The target was the DUF960 domain-containing protein from Turicibacter.

Target sequence: MQRYITSGVNEQISIDIQLFCWYCYEVVKATGKYDYLQVFELKTVGEDTQQIEHRQEVPEYNQVYQLKSINPIEQKIFIIDEGEYATMLLAEEY

Starting binder: QIIIISMVMFYRRYIELAEDAADELSEHALALLEKMESLSDDELDEYVEENYDDVMDFFKDILKNEYGLKVIR

In silico complex, binder last:
């Protein structure tokens, strides 16, 4: 499967957060119970904590993660699964 | 329920992938790989914080070369 990111993701989302979001998507996809649209809400908590909420609508799934980050950010990103490829993009780019 | 995670587990995953491609790494990337492999989990976490840009560039190269990651508009 080919993976794509937009220039917006490339410029705004650090590689380690991208890796984490790709991992979450792959775990859910491996269950066979996954939506084509995967949502990641990125929020700051305090000075050094990145919160990431991973969710999908059908079937309903939600998991919140917190991890240490030197540059936590506020952003909403999608991974859109189109079968032979998947694309990570900022929600504002959709 | 909130799950607290350490990114070190994910760094180790990609360090292991880089080991499989060590012959293809530049001298700089190979030095980073060897350094990070030598560190404990706590030391690695601190090393990434102190060398963030270099480590992220290293992981970006692994994603491009081993997973075929491409940037599009």
């Amino acid at each position: 499967m080919q993976r794509y990111i937009t220039s917006g993701v490339n410029e705004q989302i650090s590689i380690d957060i991208q890796l984490f979001c790709w991992y979450c998507y792959e775990v859910v996809k491996a269950t066979g119970k996954y939506d084509y649209l995967q949502v990641f809400e990125l929020k700051t908590v305090g000075e050094d904590t990145q919160q990431i909420e991973h969710r999908q609508e059908v079937p309903e799934y939600n998991q919140v993660y917190q991890l240490k980050s030197i540059n936590p950010i506020e952003q909403k990103i999608f991974i859109i699964d189109e079968g032979e490829y998947a694309t990570m993009l900022l929600a504002e780019e959709y | 329920q909130i799950i607290i995670i350490s990114m070190v587990m994910f760094y180790r995953r990609y360090i292991e992938l880089a080991e499989d491609a060590a012959d293809e790494l530049s001298e700089h990337a190979l030095a980073l790989l060897e350094k990070m492999e030598s560190l404990s989990d706590d030391e690695l976490d601190e090393y990434v914080e102190e060398n963030y840009d270099d480590v992220m560039d290293f992981f970006k190269d692994i994603l491009k070369n081993e997973y075929g990651l491409k940037v599009i508009r």

Every structure and binding outcome here was predicted by computation rather than measured.

## Positions 11, 52, 68 and 69

The variant combining p.Tyr11Asp, p.Tyr52Met, p.Gly68Leu and p.Leu69Glu was predicted to perform far worse than the starting binder, which remained the current lead. It could not be placed reliably on the target. Binder Tyr11 and Tyr52 had both hydrogen-bonded to target Asp16, while Gly68 had bonded through its backbone to target Gln2, and Leu69 had rested against target Arg3 and Ile5. Acids beside an aspartate and an isoleucine may have been unwelcome, but no swap was tested alone.

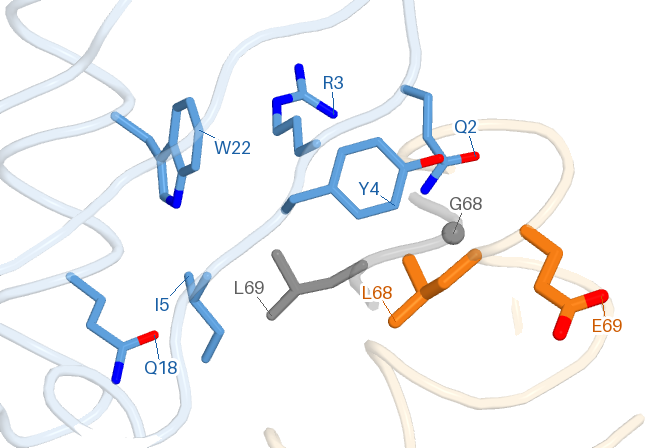
The swaps p.Leu69Glu and p.Gly68Leu are overlaid on the earlier pose near target Gln2, Arg3 and Ile5, with old side chains gray, new ones orange and target residues blue. Dashes in these pictures mark polar contacts in a single prediction; the description keeps to bonds found in a majority of the models.

## Positions 5 and 33

For p.Ile5Val with p.Leu33Met, the prediction was better binding, and this variant became the current lead. The shorter valine in the binder's opening loop gave up target Leu67 but kept Phe20, Tyr65 and a backbone hydrogen bond with Gln66. Binder Leu69 also reached target Trp22. Position 33 made no lasting contact before or after, though an indirect contribution remained possible.

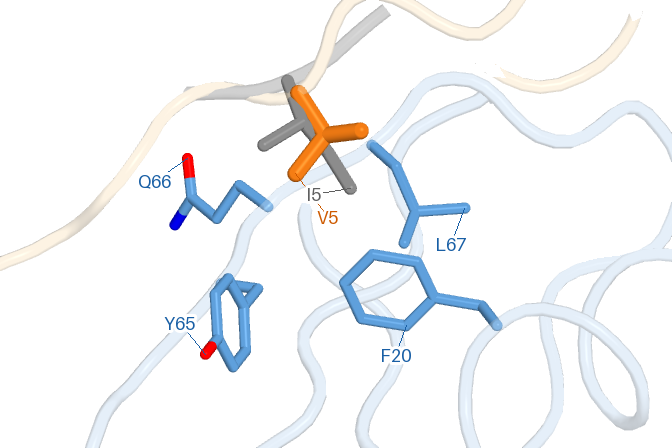
The p.Ile5Val swap is shown with target Phe20, Tyr65, Gln66 and Leu67.

## Position 14

Carrying p.Tyr14Thr, the binder was greatly improved in modelled binding, and the swap was kept. On the binder's first helix, tyrosine had leaned on target Leu19, which threonine only grazed. Elsewhere, binder Met7, Leu63 and Tyr67 gained contacts with target Phe20, Ile15 and Arg3, respectively, while binder Arg13 lost target Tyr23 and binder Phe59 lost target Leu19. In this particular sequence, the smaller residue may have let the helices settle more favorably.

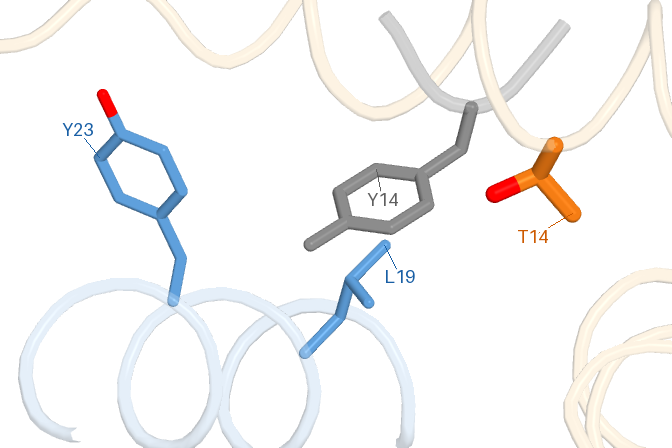
The p.Tyr14Thr swap is shown beside target Leu19 and Tyr23.

## Positions 1, 52, 60 and 64

With p.Gln1Asn, p.Tyr52His, p.Lys60Phe and p.Lys64Val, predicted affinity fell sharply, so the current lead stood. No dependable bound arrangement emerged. On the binder's fourth helix, Tyr52 had hydrogen-bonded to target Ser14 and Asp16, and both lysines to target Asn10. Phenylalanine and valine side chains cannot make such bonds, a plausible cost, although the four swaps could not be separated.

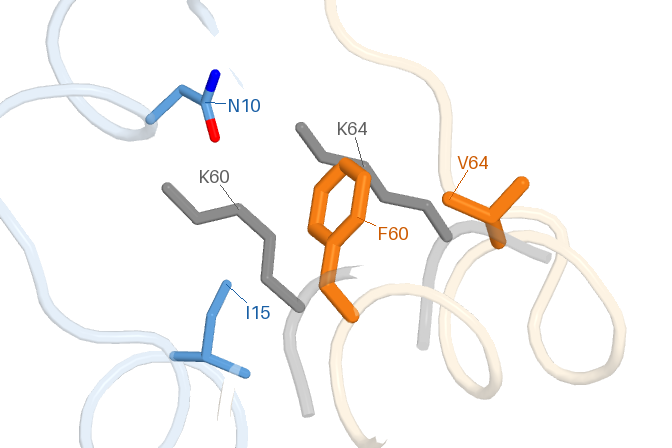
The swaps p.Lys60Phe and p.Lys64Val appear with target Asn10 and Ile15.

## Position 2

The computed effect of p.Ile2His was strongly unfavorable, and it was dropped. Binder Ile2 had lain against target Val64 and Gln66, and with histidine there, the binder no longer had a convincing position on the target. A branched, nonpolar side chain probably helped hold the opening loop along this target strand in a way that a polar ring could not.

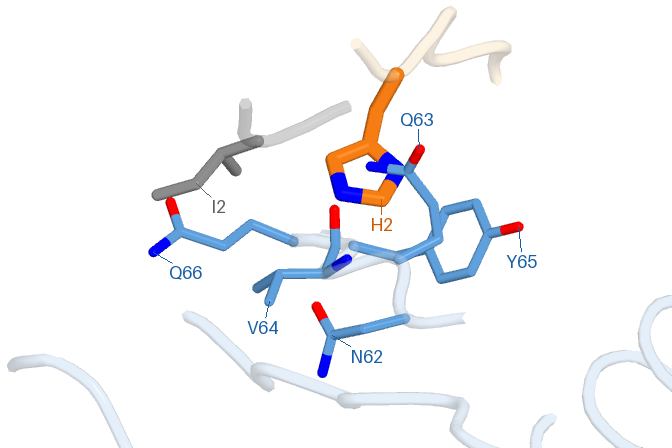
The p.Ile2His swap is overlaid on the earlier pose beside target Asn62 through Gln66.

## Positions 14 and 60

The variant with p.Thr14Tyr and p.Lys60Arg performed far worse than the current lead in the prediction and was set aside. Binder Tyr14 and Phe59 regained their packing against target Leu19, but Met7 lost target Phe20, and Tyr67 lost target Arg3 and Leu19. Binder Arg60 stayed against target Ile15 without lysine's hydrogen bond to the Asn10 backbone. This partly reversed the shifts seen with threonine, though either swap could have contributed.

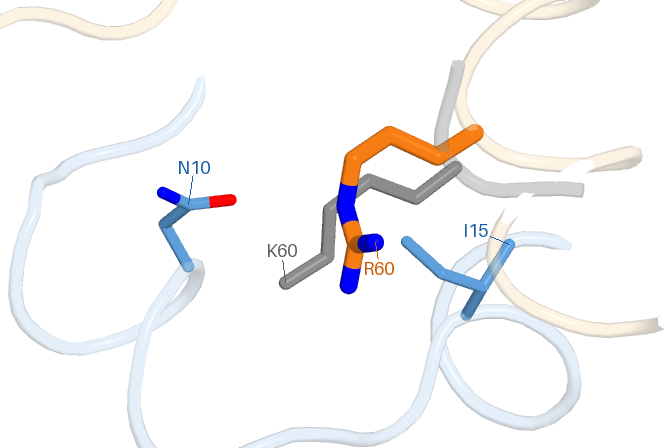
The p.Lys60Arg swap is shown near target Asn10 and Ile15.

## Positions 1, 9 and 10

For p.Gln1Asn, p.Met9Phe and p.Phe10Leu, the call was better predicted binding, and all three were carried forward. Binder Phe9 settled against target Tyr23, which methionine had only brushed. Binder Leu10 kept target Phe20 and Tyr23 but let go of Leu19, and binder Asn1 preserved the backbone bond to target Gln63. Binder Arg13 also formed a salt bridge with target Glu26. The aromatic contact and the charge pair may both have helped, but no single swap could be credited.

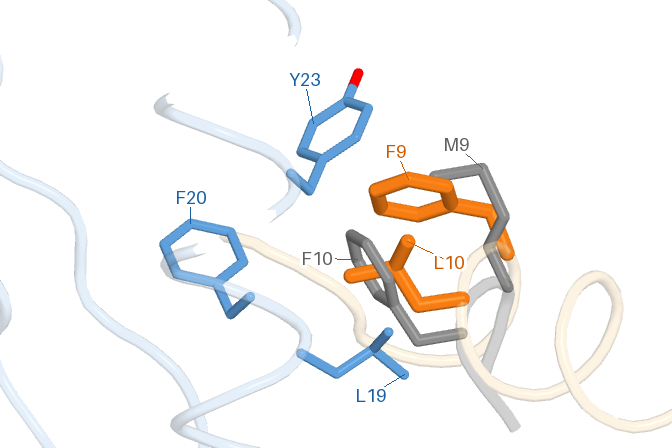
The swaps p.Phe10Leu and p.Met9Phe appear with target Leu19, Phe20 and Tyr23.

## Positions 2, 5, 13 and 72

Carrying p.Ile2Asn, p.Val5Leu, p.Arg13Tyr and p.Ile72Thr, the binder was severely impaired in modelled binding, and none was kept. Binder Asn2 lost contact with target Gln66, and Tyr13 traded the salt bridge to target Glu26 for contact with Tyr23. Binder Leu5 and Thr72 preserved their backbone bonds, the latter also reaching target Thr6. The losses at positions 2 and 13 made them the likelier causes.

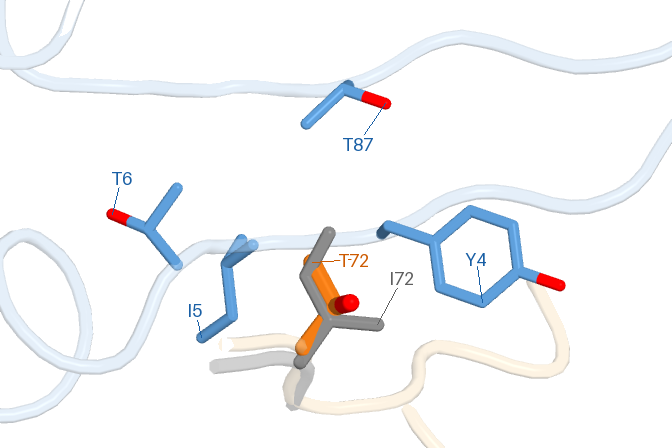
The p.Ile72Thr swap is shown among target Tyr4, Ile5, Thr6 and Thr87.

## Position 49

With p.Glu49Gln, predicted affinity stayed about level, and the current lead was retained. The neutral amide on the binder's third helix lost the salt bridge to target Lys68 but still touched Ile70, while binder Ile72 picked up target Thr6. The bridge apparently added little, as is common when water competes for both charges.

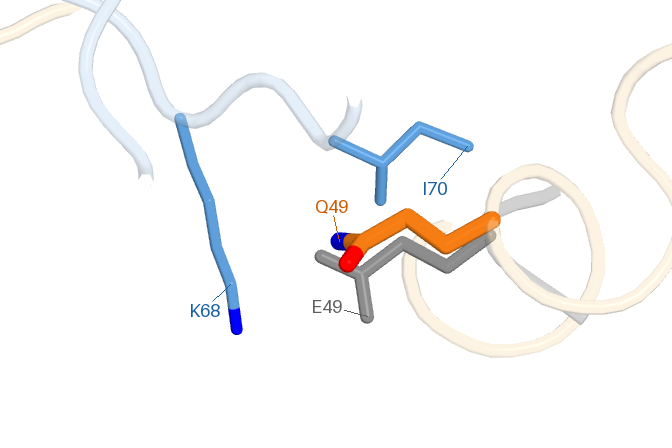
The p.Glu49Gln swap appears beside target Lys68 and Ile70.

## Position 64

The modelled effect of p.Lys64Tyr was essentially neutral, so lysine stayed. It had only skimmed target Asn10, whereas tyrosine hydrogen-bonded to that residue and lay against target Ile5. These added contacts brought no clear predicted benefit, and the structure did not show why.

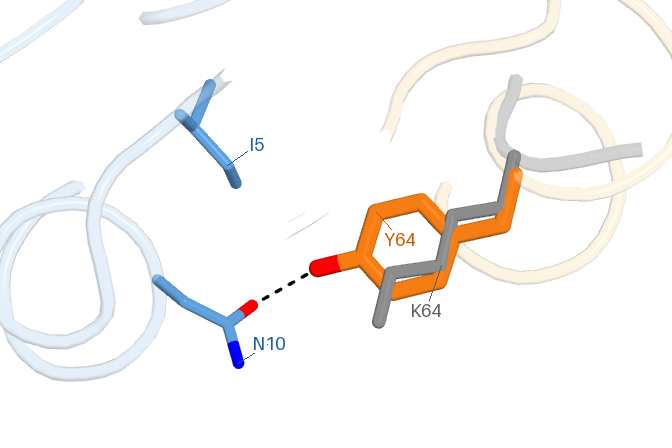
The p.Lys64Tyr swap is shown with target Ile5 and Asn10.

## Position 60

The p.Lys60Val variant was predicted to perform worse than the current lead and was discarded. Lysine had by now made only glancing contact with target Asn10 and Ile15, and valine sat more firmly against Ile15, so the contacts alone did not explain the decline. Perhaps a long, charged side chain suited this spot better than valine, whose branching near the backbone is also awkward in helices.

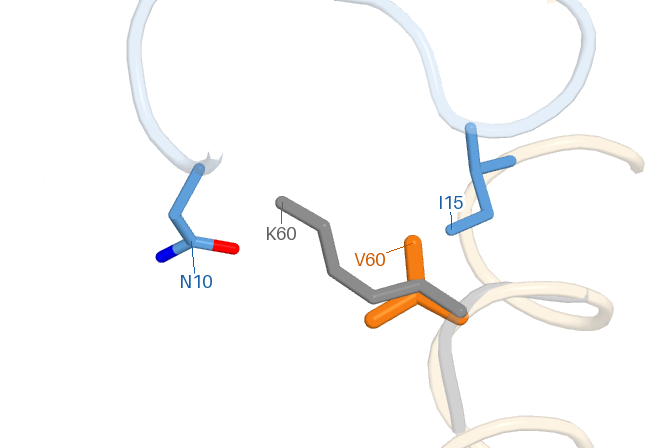
The p.Lys60Val swap appears near target Asn10 and Ile15.

## Position 70

For p.Lys70Arg, the prediction was weaker binding, leaving the current lead in place. On the binder's terminal strand, arginine retained the positive charge, the backbone hydrogen bonds with target Arg3 and Ile5, and the contact with Tyr4. It even reached target Gln2, so the contacts offered no obvious cause.

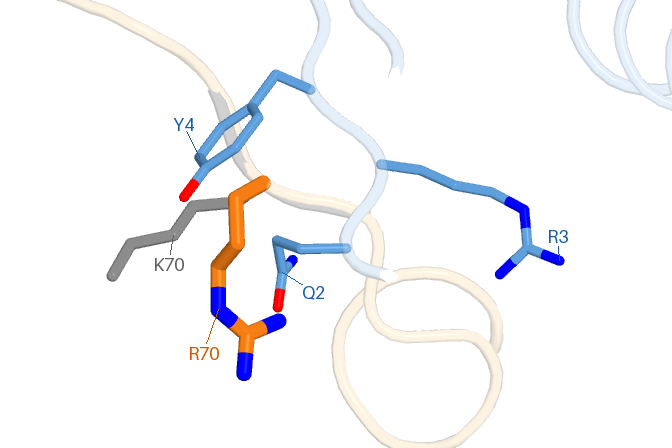
The p.Lys70Arg swap is shown alongside target Gln2, Arg3 and Tyr4.

## Position 65

Carrying p.Asn65Leu, the binder improved in predicted binding and became the current lead. Neither residue made sustained contact with the target. However, binder Phe59 gained target Leu19 and Val71 gained target Ser7, while binder Leu63 left target Ile15 and Tyr67 lost hydrogen bonds to target Arg3 and Glu26. Leucine favors helices more than asparagine does, so it may have acted by steadying the fourth helix.

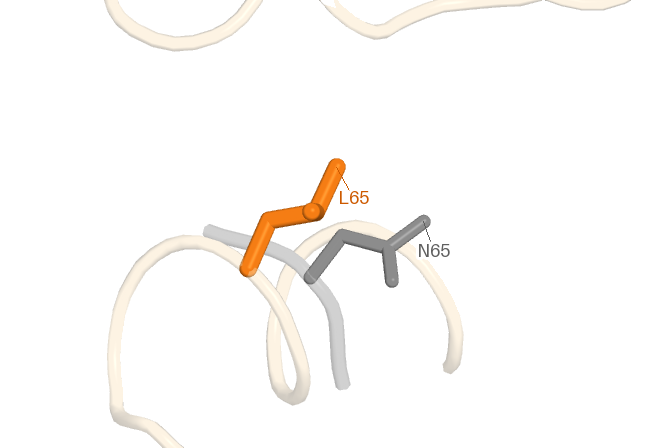
The p.Asn65Leu swap is shown with no target residue near enough to draw.

## Positions 11, 56 and 70

With p.Tyr11Met, p.Met56Leu and p.Lys70Val, expected affinity fell steeply, and the swaps were dropped. Beforehand, binder Tyr11 had lightly touched target Asp16, Met56 had covered target Ile15 and Asp16, and Lys70 had lain against target Tyr4. The variant's placement was too uncertain to show which change mattered.

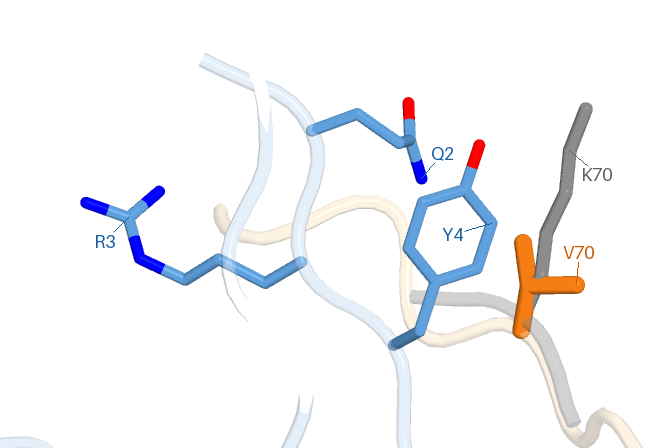
The p.Lys70Val swap appears with target Gln2, Arg3 and Tyr4.

## Positions 14 and 70

The computed effect of p.Thr14Phe with p.Lys70Tyr was unfavorable, and the current lead held. Binder Phe14 made fuller contact with target Leu19, and Tyr70 kept the strand pairing and the contact with target Tyr4. Binder Tyr67 and Leu69 gained contacts too, leaving the decline unexplained and attributable to either swap or both.

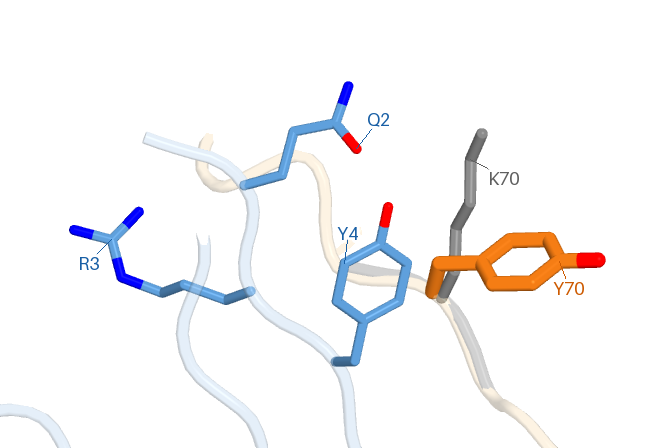
The p.Lys70Tyr swap is shown beside target Gln2, Arg3 and Tyr4.

## Position 3

The p.Ile3Leu variant performed on par with the current lead in the prediction and was not adopted. Both side chains rested on target Gln63 and Tyr65, with the backbone bonded to target Val64 and Gln66. Binder Ile4 and Val5 added contacts nearby. Either nonpolar shape seemed able to support this pairing.

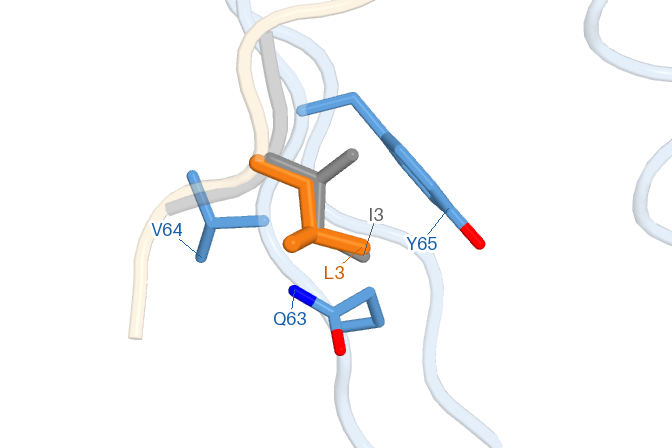
The p.Ile3Leu swap appears alongside target Gln63, Val64 and Tyr65.

## Position 59

For p.Phe59Ile, the call was worse predicted binding, so phenylalanine stayed. Its ring had reached from the fourth helix to target Leu19, whereas isoleucine met Ile15 instead. Despite some new packing elsewhere, binder Tyr52 lost its hydrogen bond to target Ser14, and Val71 lost target Ser7. The larger ring may have seated the helix better on this hydrophobic patch.

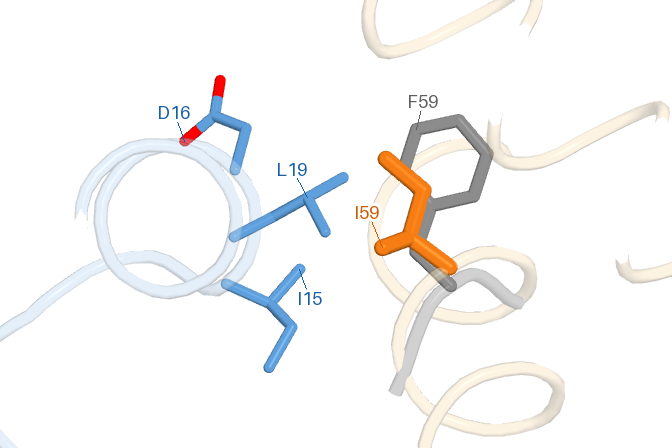
The p.Phe59Ile swap is shown with target Ile15, Asp16 and Leu19.

## Positions 14, 21, 60 and 62

Carrying p.Thr14Tyr, p.Ala21His, p.Lys60Arg and p.Ile62Val, the binder improved in modelled binding, and all four swaps were kept. Binder Tyr14 lay against target Leu19 and now hydrogen-bonded to Arg3, while binder Arg60 kept target Ile15 but lost the bond to Asn10. Binder Leu10 also reached target Leu19, and Tyr67 paired backbones with target Arg3.

The same swaps at 14 and 60 had fared far worse earlier. His21 and Val62 had no stable target contacts, but they, or the swaps adopted in between, may have changed how that pair was accommodated.

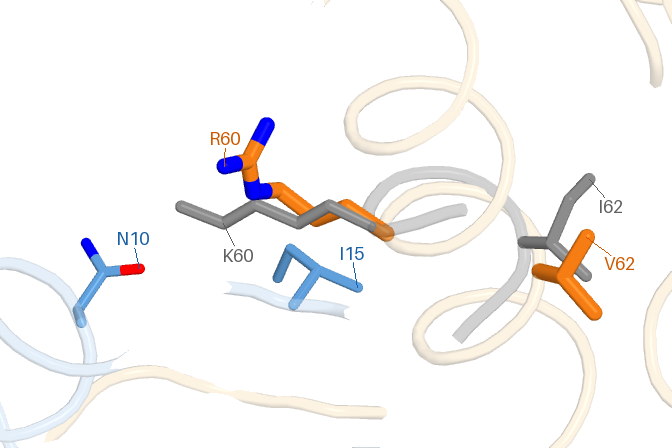
The swaps p.Lys60Arg and p.Ile62Val appear with target Asn10 and Ile15.

## What the target wanted

That last variant was the best overall, with far better predicted binding than the start. It carried p.Gln1Asn, p.Ile5Val, p.Met9Phe, p.Phe10Leu, p.Ala21His, p.Leu33Met, p.Lys60Arg, p.Ile62Val and p.Asn65Leu, with position 14 back at its original tyrosine.

Final binder: NIIIVSMVFLYRRYIELAEDHADELSEHALALMEKMESLSDDELDEYVEENYDDVMDFFRDVLKLEYGLKVIR

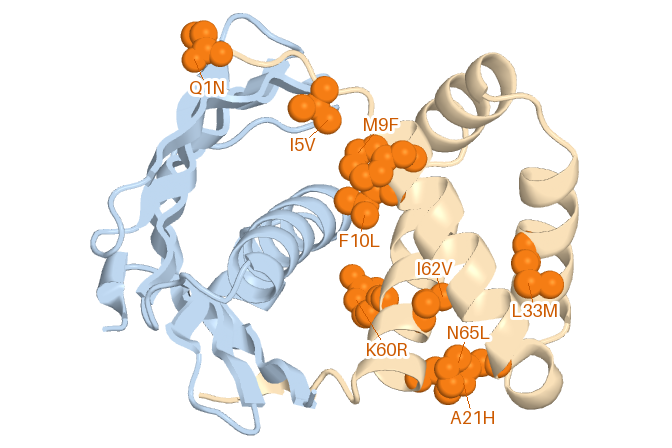
The final complex is shown with the target pale blue, the binder pale orange and side chains that differ from the start as orange spheres.

The predictions favored a binder that paired its backbone with target strands at both ends. Binder positions 3 and 5 bonded to the target's Val64–Gln66 stretch, supported by aliphatic side chains: isoleucine at 2, isoleucine or leucine at 3, and valine at 5. At the other end, binder Lys70 and Ile72 paired with target Arg3, Ile5 and Ser7 while resting on Tyr4.

Between these anchors, the favored design covered target Ile15, Leu19, Phe20 and Tyr23 with nonpolar binder residues Met7, Phe9, Leu10, Met56, Phe59 and Leu63. Around that patch, binder Arg13, Tyr14 and Tyr52 supplied polar partners for target Glu26, Arg3 and Asp16, respectively. The preference for threonine or tyrosine at 14, alongside lysine or arginine at 60, appeared to depend on the surrounding sequence, while the charge at 49 seemed dispensable.

The predictions argued against histidine at 2, isoleucine at 59, valine at 60 and arginine at 70, each unfavorable alone. Every variant that replaced Ile2, Tyr52 or Lys70 lost ground, although Tyr52 was only ever changed alongside other residues.